# Design review: an antibody Fv against a YokE-like PH domain

The target is a YokE-like PH domain-containing protein from a Bacillota bacterium, and the sequence here may cover just one domain of it.

Target sequence: MFALLEELNPHFAAALRRRVDLSELTIISLQLTPRQAVVVTNRSIYFFRQGILAMHTKVVPLGEVKLIRVAGTDLLLEGKKGRLGKMEFGSKKDFQGQVYKKLQGLIKDWTTGRA

Starting Fv: VH: QVQLPESGPRLVKPSETLSLTCSVSGESSPNINDLLTWIRQHPGKGLEWIGNILNFGLPDYSPSLKTRLTISIDTSKNQFYLRLNSATAADTAVYYCARFRGKEKEEEPKIILSAVWGQGTTVTVSS VL: DIVMTQSPLSLPVTPGEPASISCRSSQSVVDEDENTYLDWYLQKPGQSPQLLIYLVSSRASGVPDRFSGSGSGTYFTLKISRVEAEDVGVYYCMQLNEYPLTFGQGTKVEIK

In silico complex, binder last:
């Protein structure tokens, strides 16, 4: 029920349905560019990128995220072994702050064992 | 059984717009990774990729043609289109439409690729 | 741009003998999932191109097993174990890893 729940383009919505467990709750859903989408559930962060002949998907469990850094219009996700992923907001930079706050809360819940 | 006939005027005057239609017909399930593509072949030469469009309307263009080129799609008609503005004699070629399709699978190879090409249409740009 | 360079450009053959065509890319054609997007197409005289081999070595549906592809890195090969008269035409390699999509120059295979 926040401004962070956009409808994804159909092909990204289909990709999400193939990957997400029915027990997961979507908290953030953003079409960052025509070729890129990000979805955050109560368990994981899903990165989608449209390649030429395939949809590329990366899944980052929330429990693996140790730090979120702001870099320009990007959010960088850092884990124990280094970079886990990056959210590139570009022209949608107004969402960056809201996503940062929401992700910080979700990561904190996982670290404190409340998740 | 999938067919991709090209259609449009075969003679175009210099400076006018080259316009072609590709109709996708036959038994075909839409695939999210379908790449609807225009390729041309100049007389006696090899194949040149012009551009493509994804089923949800996202185009990509050859850099050499990008300023003159528009590719669009009408999913309700199962058609996609080529418009090449400011035609010159150098645009004389056989124009093909093609559908490249990637389908993911669980075992190797992880992707099945298929390609269906139209029969091609010759466009002559001449005064 | 990824430049695809084929060799030879002309290949006269005798039916029943093997043939080999090479293709070199100016840079990697491997995506982040380790798929190598290198295809081979045949354009028979008077016809549209048809897919022979995809992802370096996978035969397309209906393609005879006398056609095989191999390679890695930036060097790729199409082999025909025993050439038949119906195999004449122009062979193209194509990369689909990044835009612009690019073809090799073509190799004309003909009966000598």
């Amino acid at each position: 029920m926040f401004a962070l729940l956009e409808e994804l383009n159909p092909h990204f919505a289909a990709a999400l349905r193939r990957r997400v467990d029915l027990s997961e709750l979507t908290i953030i859903s953003l079409q960052l560019t025509p070729r890129q989408a990000v979805v955050v559930t109560n368990r994981s962060i899903y990165f989608f990128r449209q390649g030429i002949l395939a949809m590329h998907t990366k899944v980052v469990p929330l429990g693996e995220v140790k730090l979120i850094r702001v870099a320009g219009t990007d959010l960088l996700l850092e884990g124990k072994k280094g970079r886990l992923g990056k959210m590139e907001f570009g022209s949608k930079k107004d969402f960056q702050g809201q996503v940062y706050k929401k992700l910080q809360g979700l990561i904190k819940d996982w670290t404190t064992g409340r998740a | 059984q999938v067919q991709l006939p090209e259609s449009g005027p075969r003679l175009v005057k210099p400076s006018e717009t080259l316009s072609l239609t590709c109709s996708v017909s036959g038994e075909s399930s839409p695939n999210i990774n379908d790449l609807l593509t225009w390729i041309r072949q100049h007389p006696g030469k090899g194949l040149e990729w012009i551009g493509n469009i994804l089923n949800f309307g996202l185009p990509d263009y050859s850099p050499s043609l990008k300023t003159r080129l528009t590719i669009s799609i009408d999913t309700s008609k199962n058609q996609f289109y080529l418009r090449l503005n400011s035609a010159t004699a150098a645009d004389t070629a056989v124009y093909y439409c093609a559908r490249f399709r990637g389908k993911e699978k669980e075992e190797e190879p992880k992707i099945i690729l298929s390609a269906v090409w139209g029969q091609g249409t010759t466009v002559t740009v001449s005064s | 741009d990824i430049v695809m360079t084929q060799s030879p450009l002309s290949l006269p053959v005798t039916p029943g003998e093997p043939a080999s065509i090479s293709c070199r890319s100016s840079q990697s054609v491997v995506d982040e999932d380790e798929n190598t997007y290198l295809d081979w197409y045949l354009q028979k005289p008077g016809q549209s191109p048809q897919l022979l081999i995809y992802l370096v070595s996978s035969r397309a549906s209906g393609v005879p097993d006398r056609f095989s592809g191999s390679g890695s890195g930036t060097y790729f090969t199409l082999k025909i174990s025993r050439v038949e008269a119906e195999d004449v035409g122009v062979y193209y390699c194509m990369q689909l890893n990044e835009y612009p999509l690019t073809f090799g120059q073509g190799t004309k295979v003909e009966i000598k």

The site centres on a target loop, G51 to A54, flanked by strand residues R49, Q50, M55 and H56. Around it lie P34 and R35 in another loop, and a mostly helical stretch from N9 to R18. All structures and binding effects described here are computed, not measured.

Binder residues are marked HC (heavy chain) or LC (light chain), while target residues have no prefix. Numbering is sequential along each chain.

## The light chain and CDR-H1 at the central loop

The first mutant is LC Y37→W, at a CDR-L1 tyrosine that rests against L53. The substitution is predicted to enhance affinity for the target and is carried forward. The tryptophan covers both L53 and A54, and HC F100 comes into contact with L53 as LC L96 draws away. The larger ring probably buries more of this nonpolar loop.

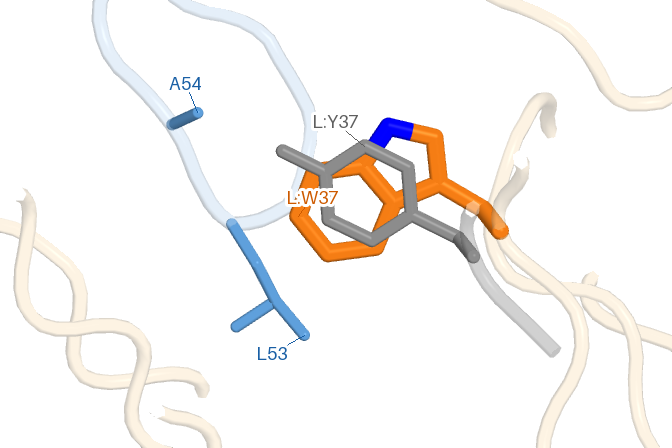
LC Y37→W beside L53 and A54, with the old side chain in gray, the new one in orange and target residues in blue. The close-ups each come from a single predicted structure, whose polar contacts are dashed; the description keeps to bonds found in a majority of the models.

HC N33→Y replaces a CDR-H1 asparagine that hydrogen-bonds to Q50 and lies against L53 and A54. After this mutation, predicted affinity is about the same, so the asparagine stays. The tyrosine bonds to R18 instead and touches A54 and M55, while HC E104 loses its hydrogen bond to the M55 backbone. This looks like an even trade.

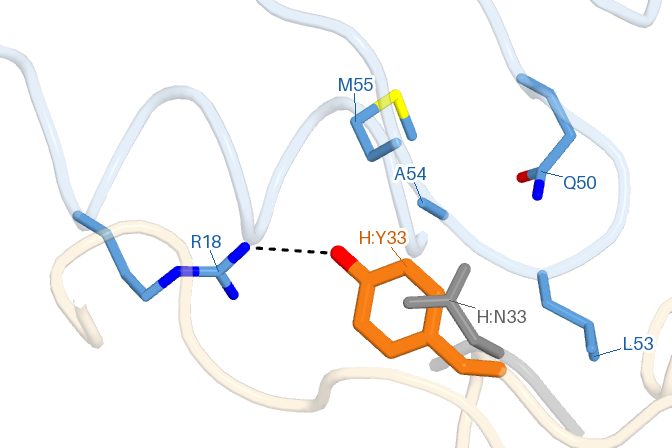
HC N33→Y with target residues R18, Q50, L53, A54 and M55.

## CDR-H2 and the R35 edge

HC G57→R puts a long, charged side chain where glycine makes no lasting contact with the target. The mutant's computed affinity seems much the same as that of the best design so far, and it is set aside. The arginine finds no stable partner either, which may explain the result, and HC F56 loses touch with H11.

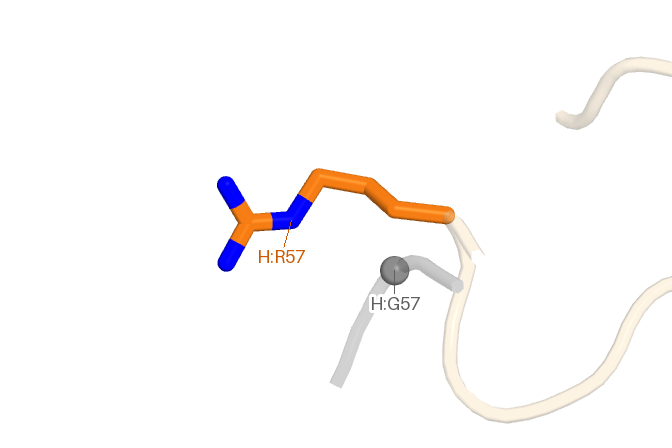
HC G57→R, with no target residue near enough to be drawn.

HC D60→E lengthens the acid that forms a salt bridge with R35. Should it be made, recognition of the target is expected to continue essentially unaltered, so the aspartate remains. Glutamate keeps the bridge and also lies along R35. Charge appears to count for more than reach here, perhaps because arginine is flexible enough to meet either acid.

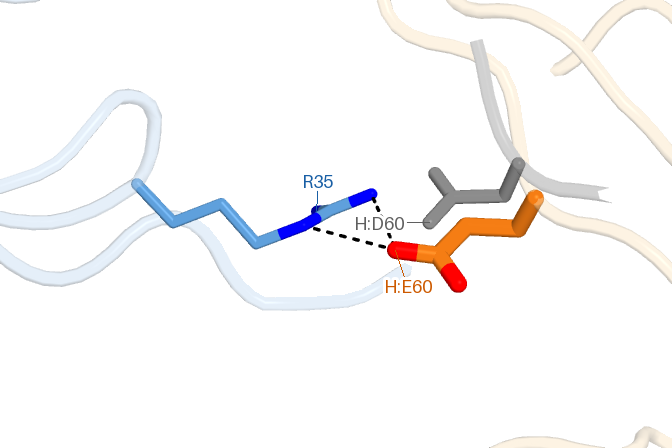
HC D60→E beside target residue R35.

## CDR-H3 and CDR-H1, between loop and helix

HC L113→F enlarges a CDR-H3 leucine that sits against L53. The substitution is predicted to be roughly neutral for affinity and is not kept. Phenylalanine still meets L53, but its surroundings shift. HC L35 gains contact with I52 and LC L96 with L53, and HC E106 forms a salt bridge with R19. Meanwhile HC F100 leaves L53, LC W37 leaves A54, and HC E104 loses its bond to the M55 backbone. The gains and losses plausibly cancel.

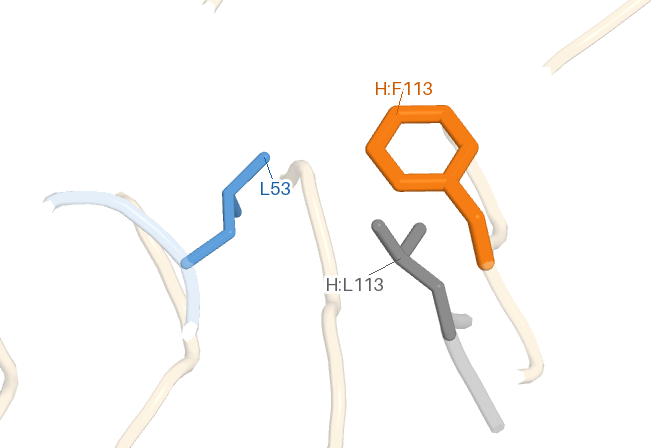
HC L113→F beside target residue L53.

HC I32→T/G102→S changes an isoleucine lying against H11 and a glycine that only grazes L53. After these mutations, modelled affinity is higher, and both are carried forward. HC T32 hydrogen-bonds to H11 through its own backbone, while HC S102 rests on L53 and bonds to that residue's backbone. HC N31 also gains a hydrogen bond to R18 and HC F56 meets Q50, although HC L113 slips off L53. Better pairing of polar groups is a likely reason, but neither mutation can be credited alone.

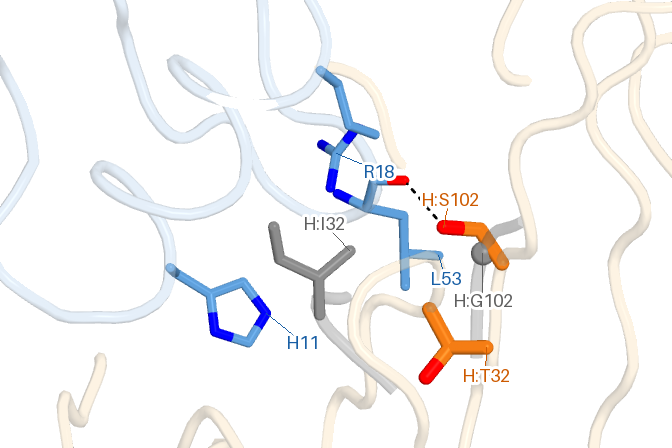
HC I32→T/G102→S with target residues H11, R18 and L53.

HC N33→M/E104→M replaces the asparagine that bonds to Q50 and touches L53 and A54, along with the glutamate that bonds to the M55 backbone. Predicted affinity appears level with that of the best design so far, and neither is adopted. HC M33 spreads over H11, Q50, L53 and A54, whereas HC M104 has no consistent partner. The broader packing may offset the lost hydrogen bonds.

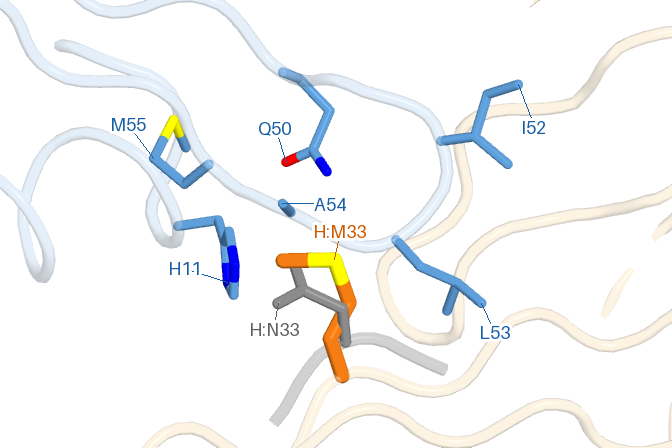
HC N33→M among target residues H11, Q50 and I52 to M55.

## The rim, near H11 and H56

HC F56→G/K103→E removes a ring that contacts H11 and Q50, and reverses the charge of a lysine with no settled target contact. Should both be made, recognition is predicted to stay much as it is, so the pair is left out. Neither new residue engages the target, while LC D33 gains packing against H56. The ring may contribute little, unless the charge change masks its loss.

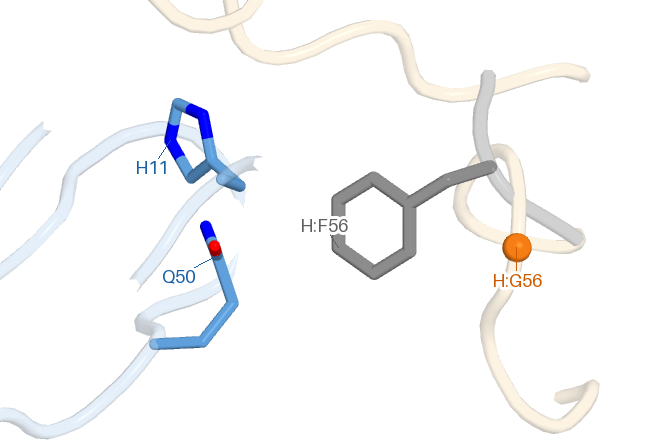
HC F56→G with target residues H11 and Q50.

LC D31→S/L96→S alters an aspartate that leans on H56 and a leucine that only brushes I52 and L53. The double substitution reduces predicted affinity and is dropped. HC and LC remain as they were in the best design so far. In the mutant, LC S31 scarcely reaches H56, and LC S96 is as marginal a contact as the leucine. Weaker packing on H56 could be responsible, as could a loss of support within the Fv from shrinking LC L96; the two are not separated.

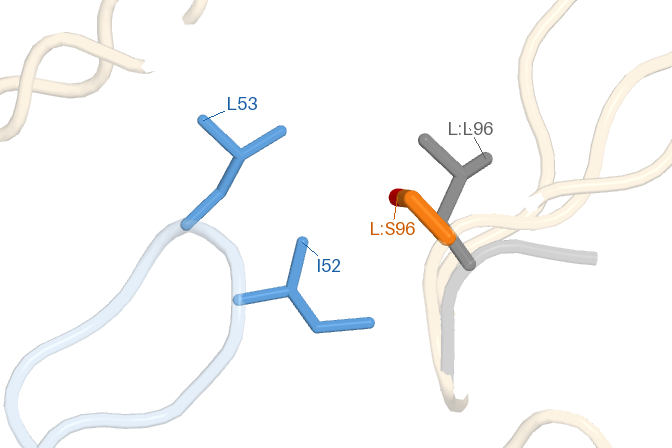
LC L96→S near target residues I52 and L53.

HC G57→R comes up again, now in a design carrying HC I32→T/G102→S, where the glycine still has no regular target contact. After the mutation, computed affinity is higher, and the arginine is carried forward. It only skims N9 and P10. Elsewhere, the HC S29 backbone bonds to H11, HC N33 bonds to the L53 backbone and HC L54 reaches I52, while HC F56 leaves H11 and Q50 and LC L101 leaves I52. The benefit seems indirect, through a resettling of the heavy-chain loops. Given the earlier neutral result, it may depend on the intervening mutations.

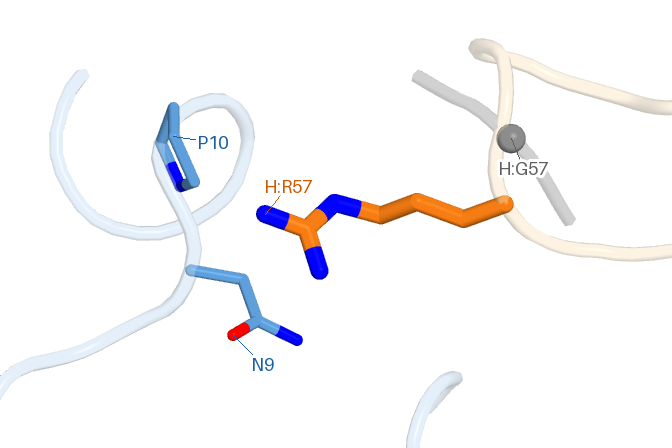
HC G57→R near target residues N9 and P10.

## The heavy chain around Q50, I52 and L53

HC L54→V/S102→V shortens the CDR-H2 leucine lying on Q50 and I52, and replaces the serine that touches L53 and bonds to its backbone. This mutant's modelled affinity is far lower than that of the best design so far, and it is discarded. HC V54 no longer holds the target, and HC V102 touches L53 without the hydrogen bond. CDR-H1 also loses the links from HC S29 to H11, HC P30 to P10 and HC N31 to R18. New packing on the central loop by HC L35, LC L96 and LC L101 apparently cannot compensate. Either mutation, or both, could be responsible.

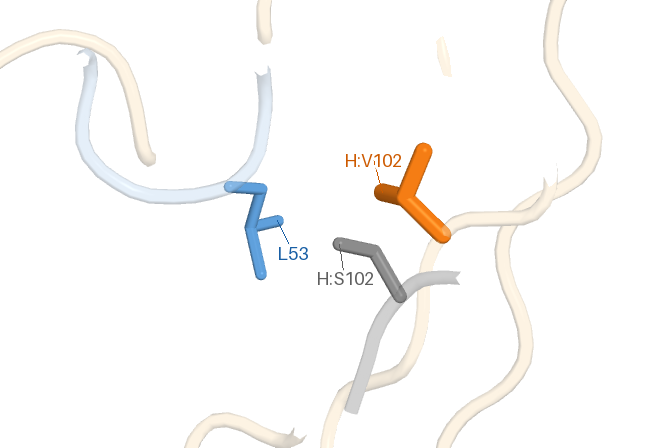
HC S102→V beside target residue L53.

HC S102→T changes only that serine, with its packing and hydrogen bond at L53. Should it be made, recognition is expected to remain about the same, so serine is retained. Threonine preserves both interactions. LC L101 regains I52, while HC E104 stops packing on A54 and M55 and HC L113 leaves L53. Threonine is shaped like valine but has a hydroxyl, which suggests that branching at this position is tolerated and does not by itself explain the previous result.

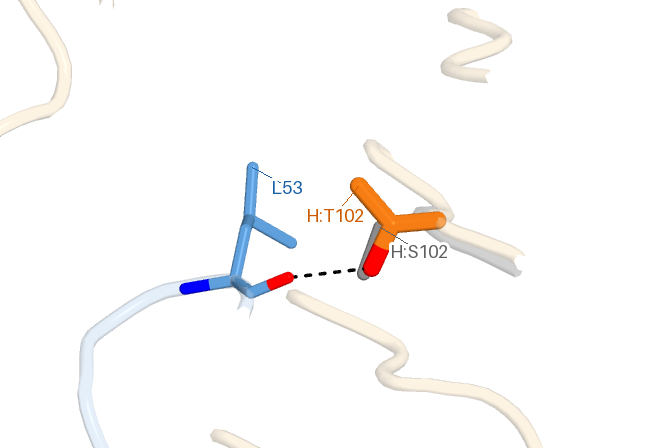
HC S102→T beside target residue L53.

HC L54→R exchanges the leucine on Q50 and I52 for a long, basic residue. The substitution is predicted to reduce affinity sharply and is not kept. Arginine bonds to the I52 backbone but gives up the leucine's packing, and the same CDR-H1 links to P10, H11 and R18 disappear. Contacts form between HC L35 and L53, HC R57 and H11, and LC Y99 and R35. Since both mutants at HC L54 lose these helix contacts, the leucine's fit probably helps seat the heavy chain.

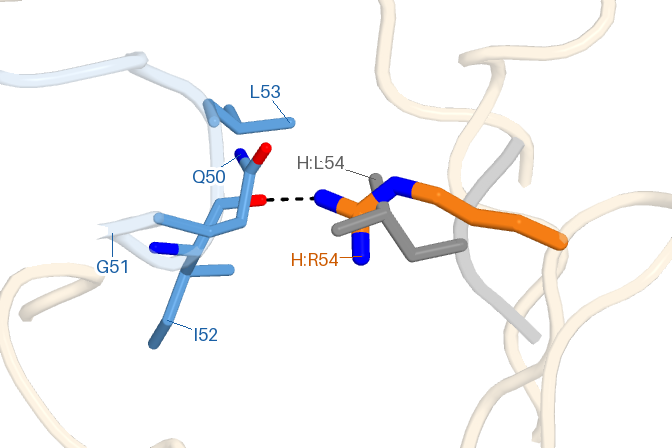
HC L54→R with target residues Q50 to L53, the old binder superimposed on the new pose.

HC N33→L replaces the asparagine that now bonds to both Q50 and the L53 backbone while resting against L53. After the mutation, predicted affinity is lower, so asparagine stays. Leucine packs against H11, Q50, L53 and A54 without those bonds. The HC P59 backbone loses its bond to R35, and HC E104 its packing on A54 and M55. Tyrosine and methionine were tolerated here, the latter in a double mutant, but before the bond to L53 had formed. The amide may matter more in the present arrangement.

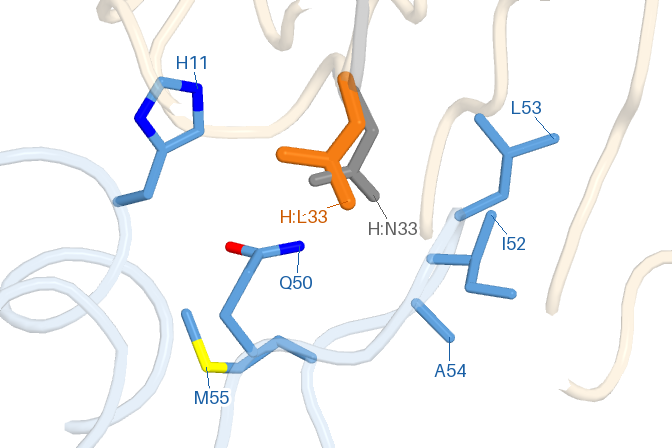
HC N33→L among target residues H11, Q50 and I52 to M55.

HC L113→A trims the CDR-H3 leucine, which touches L53 in the best design so far. Computed affinity is seemingly unchanged, and the mutation is not adopted. Alanine makes no persistent contact with the target. Together with the neutral phenylalanine mutant, this suggests a minor position, perhaps because other residues already cover L53.

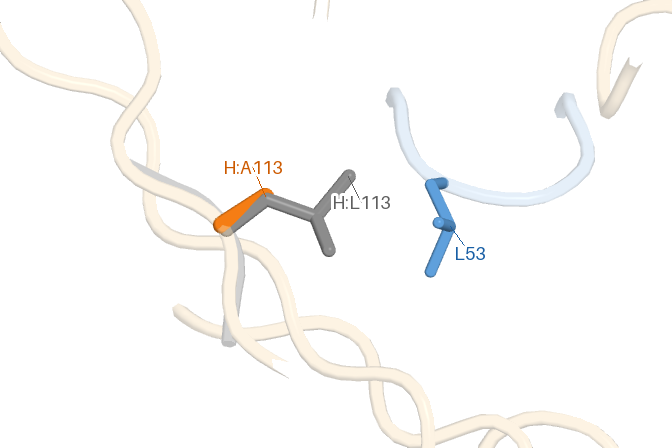
HC L113→A near target residue L53.

## The flanks at P10 and P34

HC P30→Y/L58→E changes a proline resting on P10 and a leucine lying against P34 and R35. Should both be made, recognition is predicted to continue largely unaltered, and neither is taken up. HC Y30 covers P10 and H11, while HC E58 keeps P34 and bonds to R35 through its backbone. The backbone bonds from HC S29 to H11 and HC P59 to R35 are lost, as is the contact of HC L54 with I52, so the exchange probably balances out.

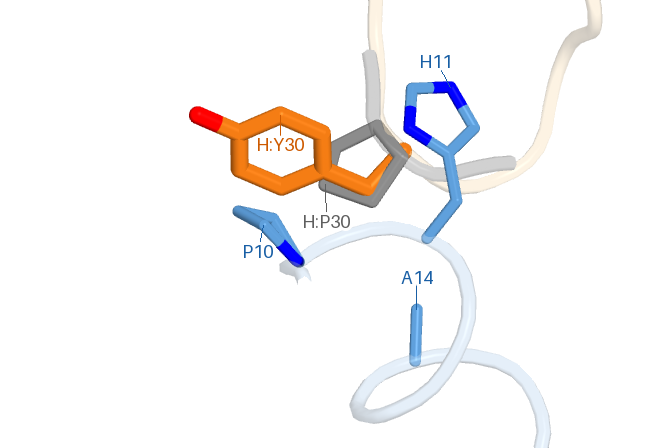
HC P30→Y with target residues P10, H11 and A14.

## The interface as a whole

The best design overall carries LC Y37→W and HC I32→T/G57→R/G102→S. Its predicted binding is far better than that of the starting Fv, and its interface is modelled with confidence.

Final Fv: VH: QVQLPESGPRLVKPSETLSLTCSVSGESSPNTNDLLTWIRQHPGKGLEWIGNILNFRLPDYSPSLKTRLTISIDTSKNQFYLRLNSATAADTAVYYCARFRSKEKEEEPKIILSAVWGQGTTVTVSS VL: DIVMTQSPLSLPVTPGEPASISCRSSQSVVDEDENTWLDWYLQKPGQSPQLLIYLVSSRASGVPDRFSGSGSGTYFTLKISRVEAEDVGVYYCMQLNEYPLTFGQGTKVEIK

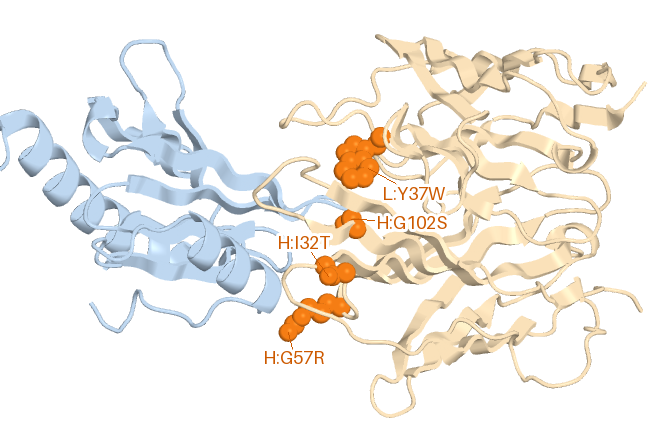
The final complex, with the target in pale blue, the binder in pale orange and side chains that differ from the start as orange spheres.

The predictions favor nonpolar cover over I52, L53 and A54, with hydrogen bonds to the adjoining backbone. That means tryptophan at LC 37, leucine at HC 54, a small hydroxyl side chain (serine or threonine) at HC 102 and, in the final arrangement, asparagine at HC 33. HC L35 and LC Y99 complete the cover on I52, though neither was varied.

Around this core, they favor CDR-H1 held against P10, H11 and R18, as seen with HC T32 and HC R57, although the arginine's benefit appears to depend on context. Either acid at HC 60 serves for R35, and the acidic run from LC D31 to LC D33 meets R49 and H56. HC 113 accepts both larger and smaller nonpolar residues, and HC 30, 56, 58, 103 and 104 tolerate the paired changes tried.

The predictions argue most strongly against arginine at HC 54 and against valines at HC 54 and HC 102 together. They also disfavor leucine at HC 33 and the pair LC D31→S/L96→S.